Target, bacterial 4a-hydroxytetrahydrobiopterin dehydratase: MNNKNIQHLLKSIPKWSLVKEEGIFKIQRCYKFKNFKQALNFTNMIGDMAENVGHHPSLLTEWGRVRVTWWSHSINGLQEIDVICAKKTDALDCF

Starting antibody Fv: VH: QVQLVESGGGLVQPGRSLRLSCAASGFTFRYQIMHWVRQVPGKGLEWVSGITMVSSKIVYADFVKGRFTIARDNAKNSLFLQMNSLRAEDTALYYCAKDEMIDYEPIYGMDVWGQGTTVTVSS VL: AIQMTQSPSSLSASVGDRVTITCRTSQTISNKLNWYQQKPGKAPKLLIYDATTLQSGVPSRFSGSGYGTDFTLTISSLQPEDFATYFCQQTYSDPRAFGQGTKVEIK

Here is the predicted structure of the unmutated complex.
């Protein structure tokens, strides 16, 4: 995997940000909701999807928001599965 | 068995209100985008409204103009349509429908429909 | 809202005929078009989604094609059970919209 391939793939997920935490590149999006119940329900839906795929994000759930972060522990960075999972995450809140 | 059952239709006068319900069974309701679609007998299908899994996105057809409100209660496997300020042209058979979901990805096509509930708006 | 126009409004055909129904949209919708079949007194049935993908359980005589603004539903050899009204639907943008329908009558 190289940075050029990931930056091209990131164009397909324009609402996600590339971030770097403790030297590790990750992709992140914050979702906003009306209340904590919506945020928690969304969090649980992502959890179910993650278990099905066998790849897991970091989830920060607060009143009215969920911050979702994808990266691959196996390489301490980003690969195609992280972008695929970001797309699947977007689909759970898309009409 | 996968099923959607509408209720709450009836005969009402113009300007009055009705609340439609849709009871879901045989599938995981909270994962499904839900819709209301209406049809005057012998006429075409008219999309009314839709709502996402956690109710974060709600869309209405232009003809609704703030008169209808869609809602869902995932704990009760139920979808609702509150219809206010009803007009004669709202007379139709109202269907509840769900989009298909494959491997936690929505297919934006309505694969299961109810039998419909009839709303008649007449003096 | 995106305008959806089906052609023809109705048609009559014999068993075994090839039937073609078109749906035109007022702006491009990529491949985000579905086809539904509705028989009298019944709820609609999803036949095709994303322009070309056949829904599970739908006979292979049904096929879809098109991209952008012009879409076609084809029934390769019409059967008696295909007497129905057919609707296209766009799912590209809000609000979603159906075409006005095409009634297929068996001679």
């Amino acid at each position: 995997m190289n940075n050029k391939n990931i930056q091209h793939l990131l164009k397909s997920i324009p609402k996600w940000s590339l971030v770097k935490e403790e030297g590790i590149f990750k992709i992140q999006r914050c979702y906003k909701f009306k209340n904590f119940k919506q945020a928690l329900n969304f969090t649980n839906m992502i959890g179910d999807m993650a278990e099905n795929v066998g790849h897991h994000p970091s989830l920060l759930t607060e009143w009215g928001r969920v911050r979702v972060t994808w990266w691959s522990h196996s390489i301490n960075g980003l690969q195609e599965i992280d972008v695929i999972c970001a797309k699947k995450t977007d689909a759970l809140d898309c009409f | 068995q996968v099923q959607l059952v509408e209720s709450g239709g009836g005969l009402v006068q113009p300007g009055r209100s009705l609340r439609l319900s849709c009871a879901a069974s045989g599938f995981t309701f909270r994962y499904q985008i839900m819709h209301w679609v209406r049809q005057v007998p012998g006429k075409g299908l008219e999309w009314v409204s839709g709502i996402t899994m956690v109710s974060s996105k709600i869309v209405y057809a232009d003809f609704v103009k703030g008169r209808f409100t869609i809602a869902r209660d995932n704990a009760k496997n139920s979808l609702f349509l509150q219809m206010n300020s009803l007009r004669a042209e709202d007379t139709a058979l109202y269907y509840c429908a769900k989009d298909e979901m494959i491997d936690y990805e929505p297919i934006y096509g309505m694969d299961v429909w109810g039998q419909g509930t009839t709303v008649t708006v007449s003096s | 809202a995106i305008q959806m126009t089906q052609s023809p409004s109705s048609l009559s055909a014999s068993v075994g005929d090839r039937v073609t129904i078109t749906c035109r949209t007022s702006q491009t919708i990529s491949n985000k078009l579905n086809w539904y079949q509705q028989k009298p007194g019944k709820a609609p049935k999803l036949l095709i989604y994303d322009a070309t993908t056949l829904q599970s359980g739908v006979p292979s005589r049904f096929s879809g094609s098109g991209y952008g603004t012009d879409f076609t539903l084809t029934i390769s050899s019409l059967q008696p059970e295909d007497f129905a009204t057919y609707f296209c639907q766009q799912t590209y943008s809000d609000p979603r919209a159906f075409g006005q329908g095409t009634k297929v009558e068996i001679k």

The site comprises helical residues Gln38, Asn41, Phe42, Met45, Asp48, Met49, Asn52, Lys88, Ala91 and Leu92, and loop residues Phe33, Asp93, Cys94 and Phe95. Target residues carry no prefix; antibody residues are marked H: (heavy) or L: (light) and numbered sequentially along each chain. All structures and outcomes here are computed, and none is measured. Each mutant is built on and compared with the template, the best design up to that point.

With asparagine in place of H:Ser56, leucine in place of H:Tyr104 and tryptophan in place of H:Tyr108, predicted binding drops sharply. In the template, the CDR-H2 serine lies against Phe33 and hydrogen-bonds to Asp93, while H:Tyr104 in CDR-H3 covers Asp48, Met49 and Asn52. The mutant has no reliable pose, so the cause cannot be traced.

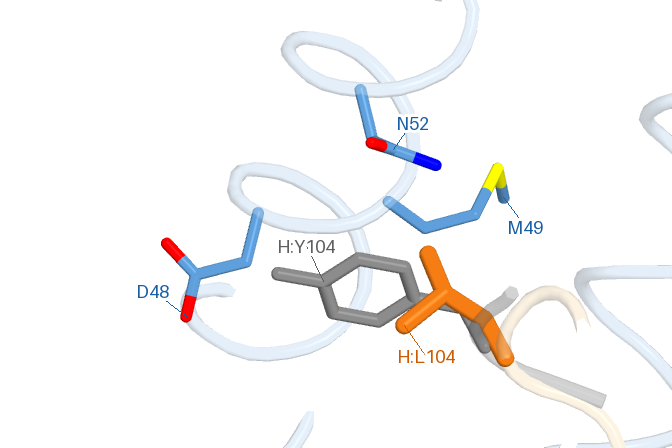
Leucine in place of H:Tyr104 near Asp48, Met49 and Asn52, with the old side chain gray, the new one orange and target residues blue. Throughout, dashed lines are the polar contacts of just the one model drawn; some don't hold up in repeat predictions, and the text doesn't count them.

The mutant with only threonine in place of H:Ser56 shows greatly diminished predicted binding. Threonine keeps the Phe33 contact and the Asp93 hydrogen bond, but neighboring H:Lys57 trades its salt bridge to Asp93 for contact with Phe95. The added methyl group may shift a closely fitted loop.

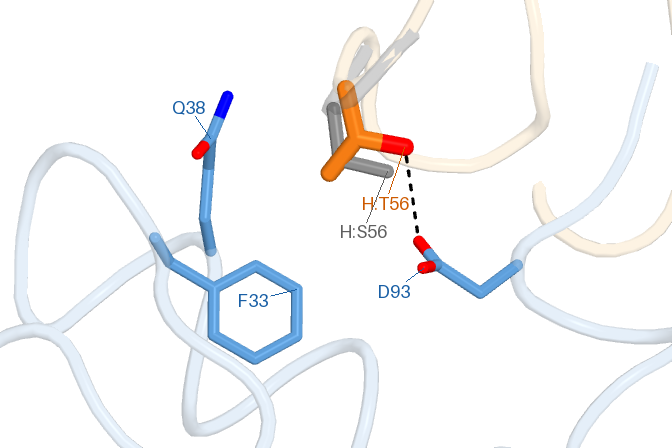
Threonine in place of H:Ser56, with Phe33, Gln38 and Asp93.

When lysine is put in place of H:Arg30, arginine in place of H:Ser56 and alanine in place of H:Tyr108, modelled affinity falls steeply. The CDR-H1 lysine preserves the salt bridge to Asp48. The new arginine pairs with Asp93, which H:Lys57 releases, but also approaches the like-charged Arg29. H:Trp47 and L:Arg96 both leave Phe95, which may add to the cost.

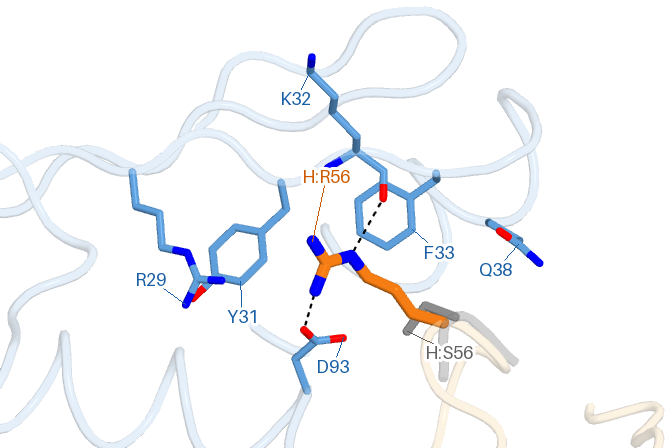
Arginine in place of H:Ser56, with target residues Arg29, Tyr31, Lys32, Phe33, Gln38 and Asp93.

With isoleucine in place of H:Gly50, binding drops markedly in the model. This CDR-H2 glycine only grazes Phe95. Isoleucine contacts the ring directly, but H:His35 and H:Trp47 lose it, suggesting that the glycine leaves room Phe95 needs.

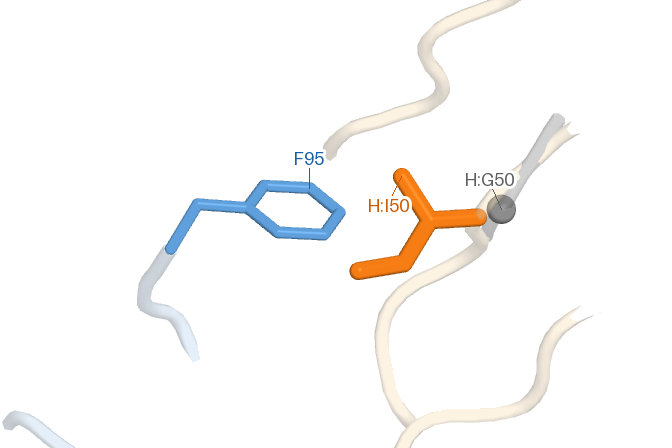
Isoleucine in place of H:Gly50, beside Phe95.

The mutant with alanine in place of H:Gly50, aspartate in place of H:Ser56 and threonine in place of H:Tyr108 has much weaker predicted binding. Even with alanine's small side chain against Phe95, the H:His35 contact disappears. Aspartate turns from Phe33 and Asp93 toward Lys34 and Gln38, and H:Arg30 loses its salt bridge to Asp48.

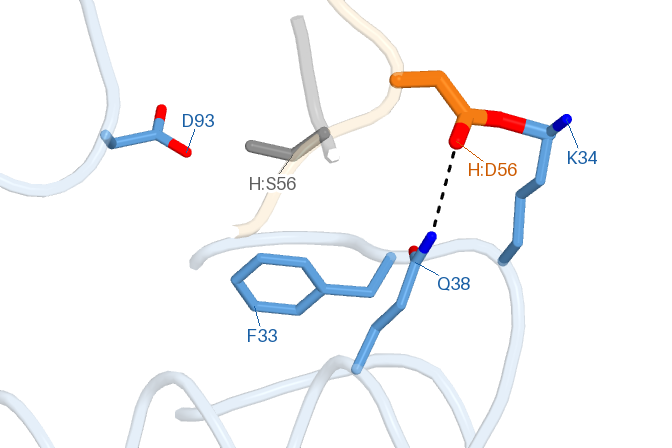
Aspartate in place of H:Ser56, with Phe33, Lys34, Gln38 and Asp93.

When serine goes in place of H:Gly50, asparagine in place of H:Lys57 and phenylalanine in place of H:Tyr108, expected affinity falls far. The mutations add a side chain near Phe95 and remove the charge that pairs with Asp93, but no dependable pose emerges to show which matters.

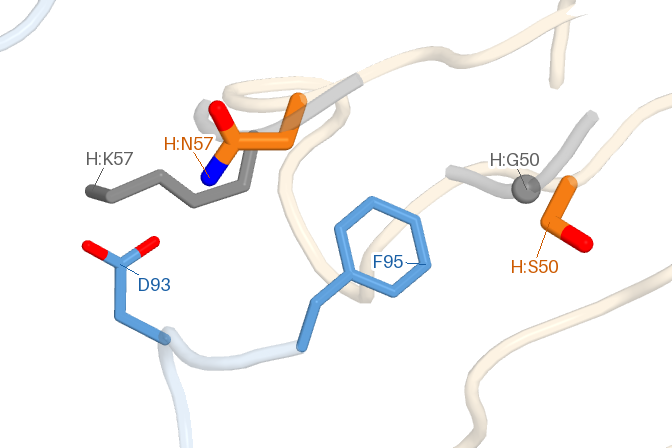
Asparagine in place of H:Lys57 and serine in place of H:Gly50, with Asp93 and Phe95.

With tyrosine in place of H:Ile51, tryptophan in place of H:Met101 and tyrosine in place of H:Pro106, modelled binding drops heavily. The original residues skim Phe95, skim Leu92 and rest on Ala91, respectively. Their aromatic replacements may be too bulky, although the pose is too uncertain to tell.

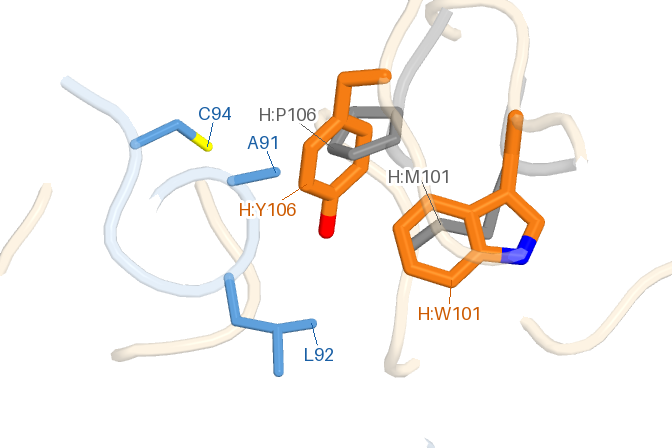
Tyrosine in place of H:Pro106 and tryptophan in place of H:Met101, with Ala91, Leu92 and Cys94.

The mutant with serine in place of H:Thr52 shows enhanced predicted binding. This smaller CDR-H2 residue still meets Phe95, and H:Ile33 now reaches Cys94. H:Tyr31 moves from Asp48 to Leu92 and hydrogen-bonds to the Met45 backbone, while H:Tyr104 also leaves Asp48. Removing a methyl group plausibly lets the target settle more snugly. This mutant becomes the template.

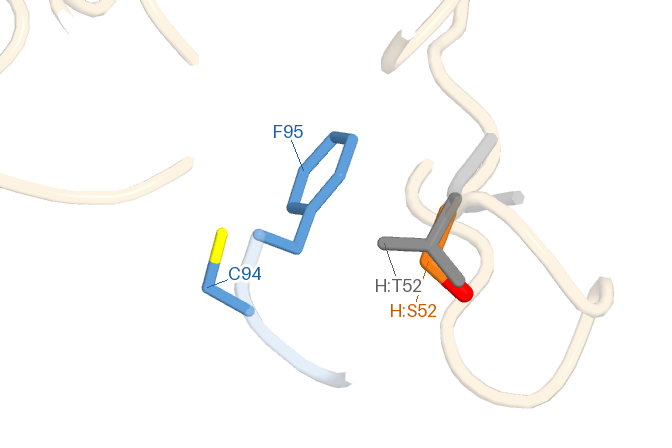
Serine in place of H:Thr52, with Cys94 and Phe95.

When phenylalanine is put in place of H:Tyr31, arginine in place of H:Tyr104 and glutamate in place of L:Asp94, computed affinity falls sharply. In the template, H:Tyr104 lies across Met49, Lys88 and Leu92, and L:Asp94 in CDR-L3 borders Phe95. Arginine could be repelled by Lys88, but without a trustworthy pose this is conjecture.

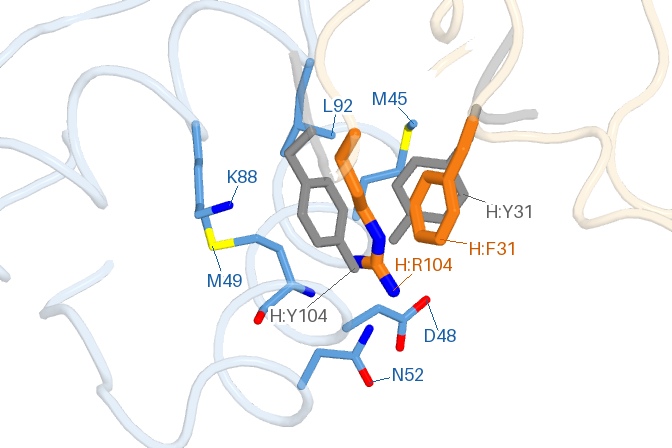
Arginine in place of H:Tyr104 and phenylalanine in place of H:Tyr31, with Met45, Asp48, Met49, Asn52, Lys88 and Leu92.

With phenylalanine in place of H:Tyr31, glutamine in place of H:Glu100 and valine in place of L:Pro95, binding rises in the model. Phenylalanine gives up the hydrogen bond to Met45 but keeps its ring against the nonpolar Met45 and Leu92, and also touches Asp48. The other two positions make no lasting target contact. L:Arg96 regains Phe95 as H:Ser52 withdraws from it. No mutation can be credited alone, and all three enter the template.

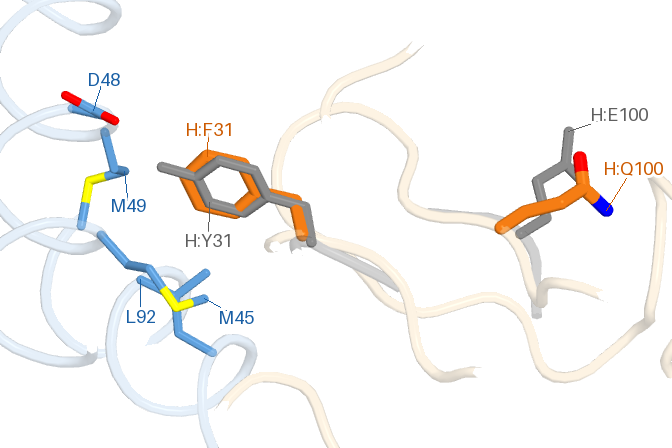
Phenylalanine in place of H:Tyr31 and glutamine in place of H:Glu100, with Met45, Asp48, Met49 and Leu92.

In the mutant with threonine in place of H:Lys57, histidine in place of H:Tyr108 and aspartate in place of L:Asn31, predicted binding is roughly preserved. The lysine by now contacts Phe95 rather than Asp93, and threonine does likewise. Histidine keeps the tyrosine's contact with Phe95 but not Cys94, and position L:31 in CDR-L1 stays clear of the target. The template is unchanged.

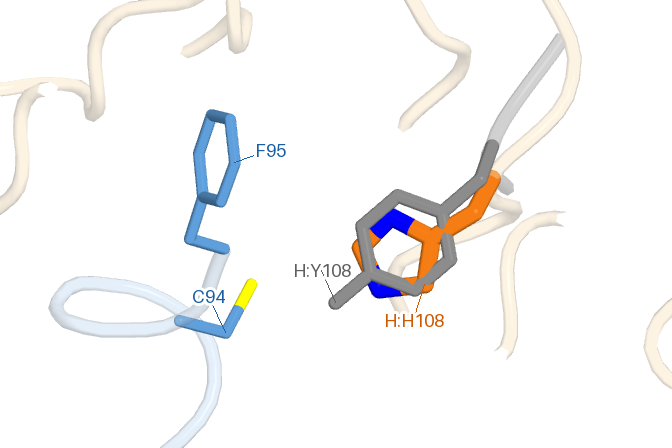
Histidine in place of H:Tyr108, with Cys94 and Phe95.

When aspartate goes in place of H:Ser56, isoleucine in place of H:Val59 and glutamate in place of L:Arg96, expected affinity falls steeply. Aspartate replaces the hydrogen bond to Asp93 with a likely repulsion between acids. Isoleucine keeps valine's contact with Phe95, but glutamate scarcely reaches the ring that arginine lay against, and L:Asp94 loses it.

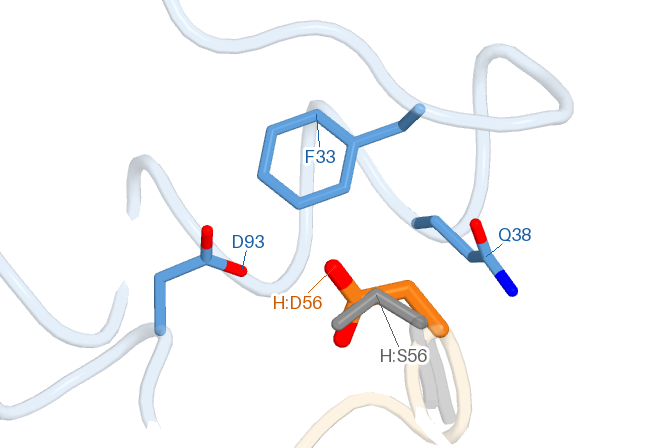
Aspartate in place of H:Ser56, with Phe33, Gln38 and Asp93.

With leucine in place of H:Gly50, isoleucine in place of H:Met53 and leucine in place of H:Tyr108, modelled binding drops greatly. A side chain at H:50 again coincides with H:His35 leaving Phe95. Isoleucine retains methionine's contacts with Met45 and Leu92, but adjacent H:Val54 slips off Phe33 and Asn41. Leucine at H:108 only brushes Cys94 and Phe95.

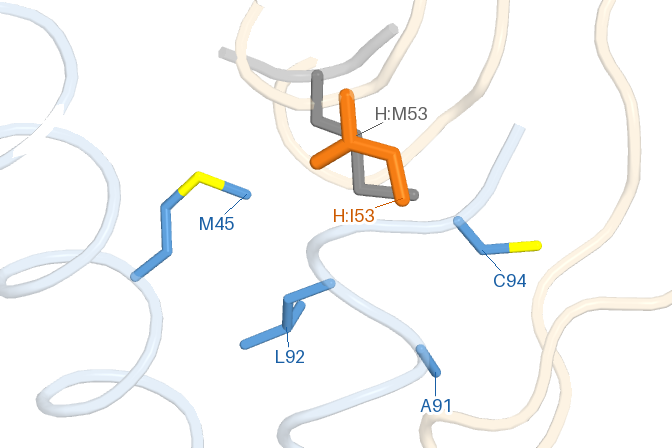
Isoleucine in place of H:Met53, with Met45, Ala91, Leu92 and Cys94.

The mutant with isoleucine in place of H:Phe31 leaves predicted binding about the same. Isoleucine makes only faint contact with Met45 and Leu92, but H:Val54 and H:Tyr104, respectively, take up those residues and may compensate. The template keeps phenylalanine.

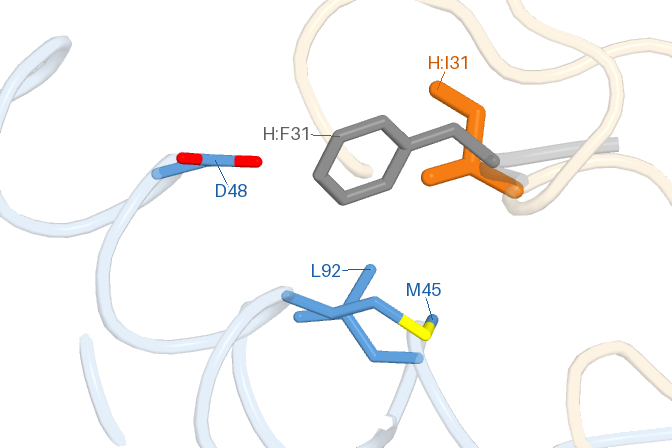
Isoleucine in place of H:Phe31, with Met45, Asp48 and Leu92.

When threonine is put in place of H:Lys57, alanine in place of H:Pro106 and aspartate in place of L:Asn31, computed affinity rises. Threonine maintains the Phe95 contact, alanine touches Ala91 and Cys94 more lightly than proline, and aspartate has no stable target contact. These contacts do not explain the gain. The earlier mutant sharing the threonine and aspartate was neutral, so adding alanine or keeping H:Tyr108 may make the difference. All three mutations pass into the template.

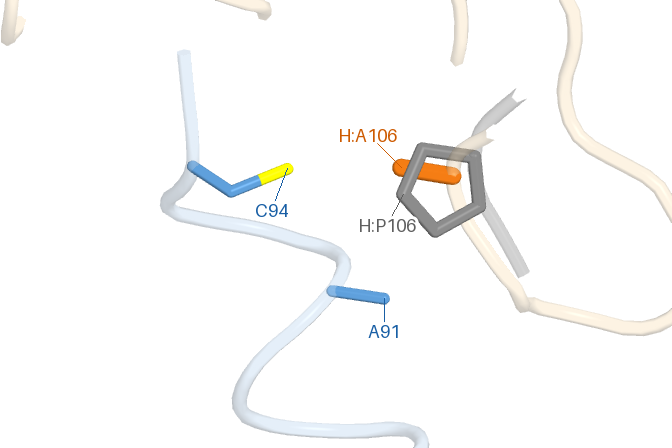
Alanine in place of H:Pro106, with Ala91 and Cys94.

With isoleucine in place of H:Phe31 on this new template, binding holds steady in the model. Isoleucine keeps Leu92 but loses Met45, while H:Val54 gains a backbone hydrogen bond to Gln38 and H:Tyr104 reaches Leu92. A ring appears dispensable here, though the template retains it.

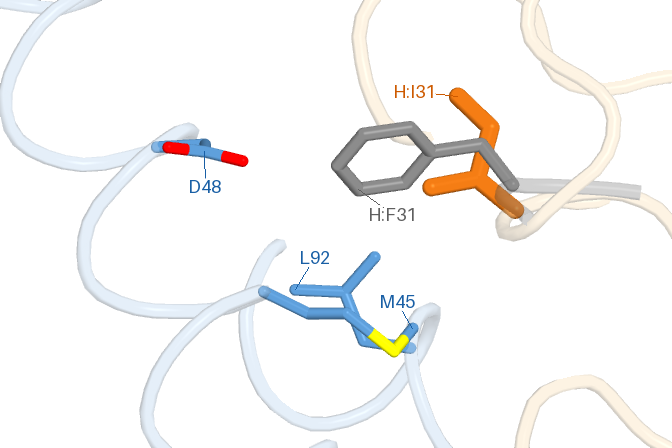
Isoleucine in place of H:Phe31, beside Met45, Asp48 and Leu92.

The mutant with phenylalanine in place of H:Gly50, methionine in place of H:Ser52 and phenylalanine in place of L:Asp94 has severely diminished predicted binding. All three positions border Phe95, and all grow larger. Crowding is a reasonable inference, but the mutant adopts no convincing pose.

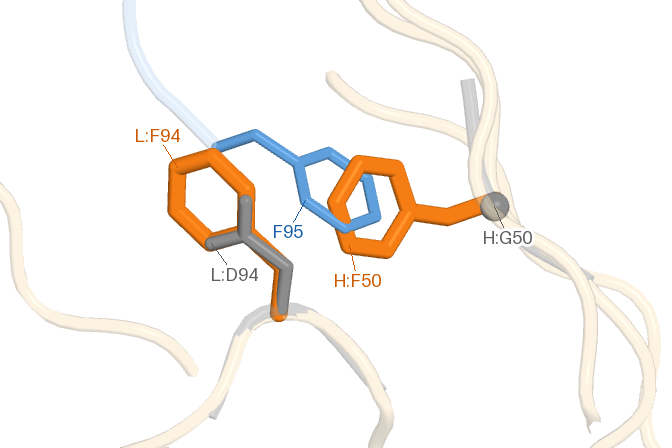
Phenylalanine in place of both L:Asp94 and H:Gly50 near Phe95, with the mutant laid onto the template's pose.

When glycine goes in place of H:Ser55, lysine in place of H:Thr57 and glutamate in place of H:Gln100, expected affinity falls. Glycine keeps the backbone hydrogen bond to Gln38, lysine holds Phe95 and adds a hydrogen bond to the Asp93 backbone, and position H:100 remains off the target. The contacts do not account for the loss, though glycine may loosen CDR-H2. The template stands.

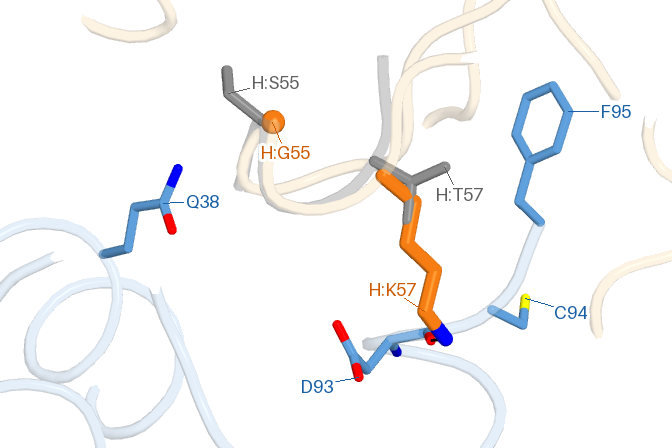
Lysine in place of H:Thr57 and glycine in place of H:Ser55, with Gln38, Asp93, Cys94 and Phe95.

The best design carries H:Phe31, H:Ser52, H:Thr57, H:Gln100, H:Ala106, L:Asp31 and L:Val95. Its interface is modelled with confidence, and its predicted binding is far better than that of the starting antibody.

Final sequence: VH: QVQLVESGGGLVQPGRSLRLSCAASGFTFRFQIMHWVRQVPGKGLEWVSGISMVSSTIVYADFVKGRFTIARDNAKNSLFLQMNSLRAEDTALYYCAKDQMIDYEAIYGMDVWGQGTTVTVSS VL: AIQMTQSPSSLSASVGDRVTITCRTSQTISDKLNWYQQKPGKAPKLLIYDATTLQSGVPSRFSGSGYGTDFTLTISSLQPEDFATYFCQQTYSDVRAFGQGTKVEIK

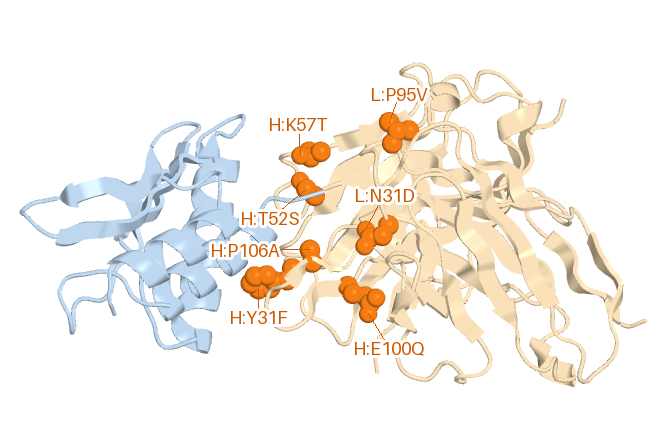
The final complex, with the target pale blue, the binder pale orange and side chains that differ from the start as orange spheres.

The predictions favor a roomy pocket for Phe95, lined by H:Ile33, H:His35, H:Thr57, H:Val59, H:Tyr108, L:Asp94 and L:Arg96, with glycine at H:50 and a small serine at H:52. They also favor serine at H:56, against Phe33 and hydrogen-bonded to Asp93. Nonpolar side chains suit the neighboring surface: phenylalanine or isoleucine at H:31 and methionine at H:53 by Met45 and Leu92, H:Val54 against Phe33, Asn41 and Phe42, and H:Met101 on Ala91. H:Tyr104 spans Met49, Asn52 and Lys88. H:Arg30 and H:Asp103 supply opposite charges to Asp48 and Lys88, whereas a salt bridge to Asp93 appears unnecessary.

The models argue most clearly against a side chain at H:50 or anything larger than serine at H:56. Every such mutant fares much worse, although only isoleucine and threonine, respectively, are tested alone. Evidence from combined mutations also discourages replacing H:Tyr104, adding further bulk around Phe95, and placing like charges near Asp93 or Lys88.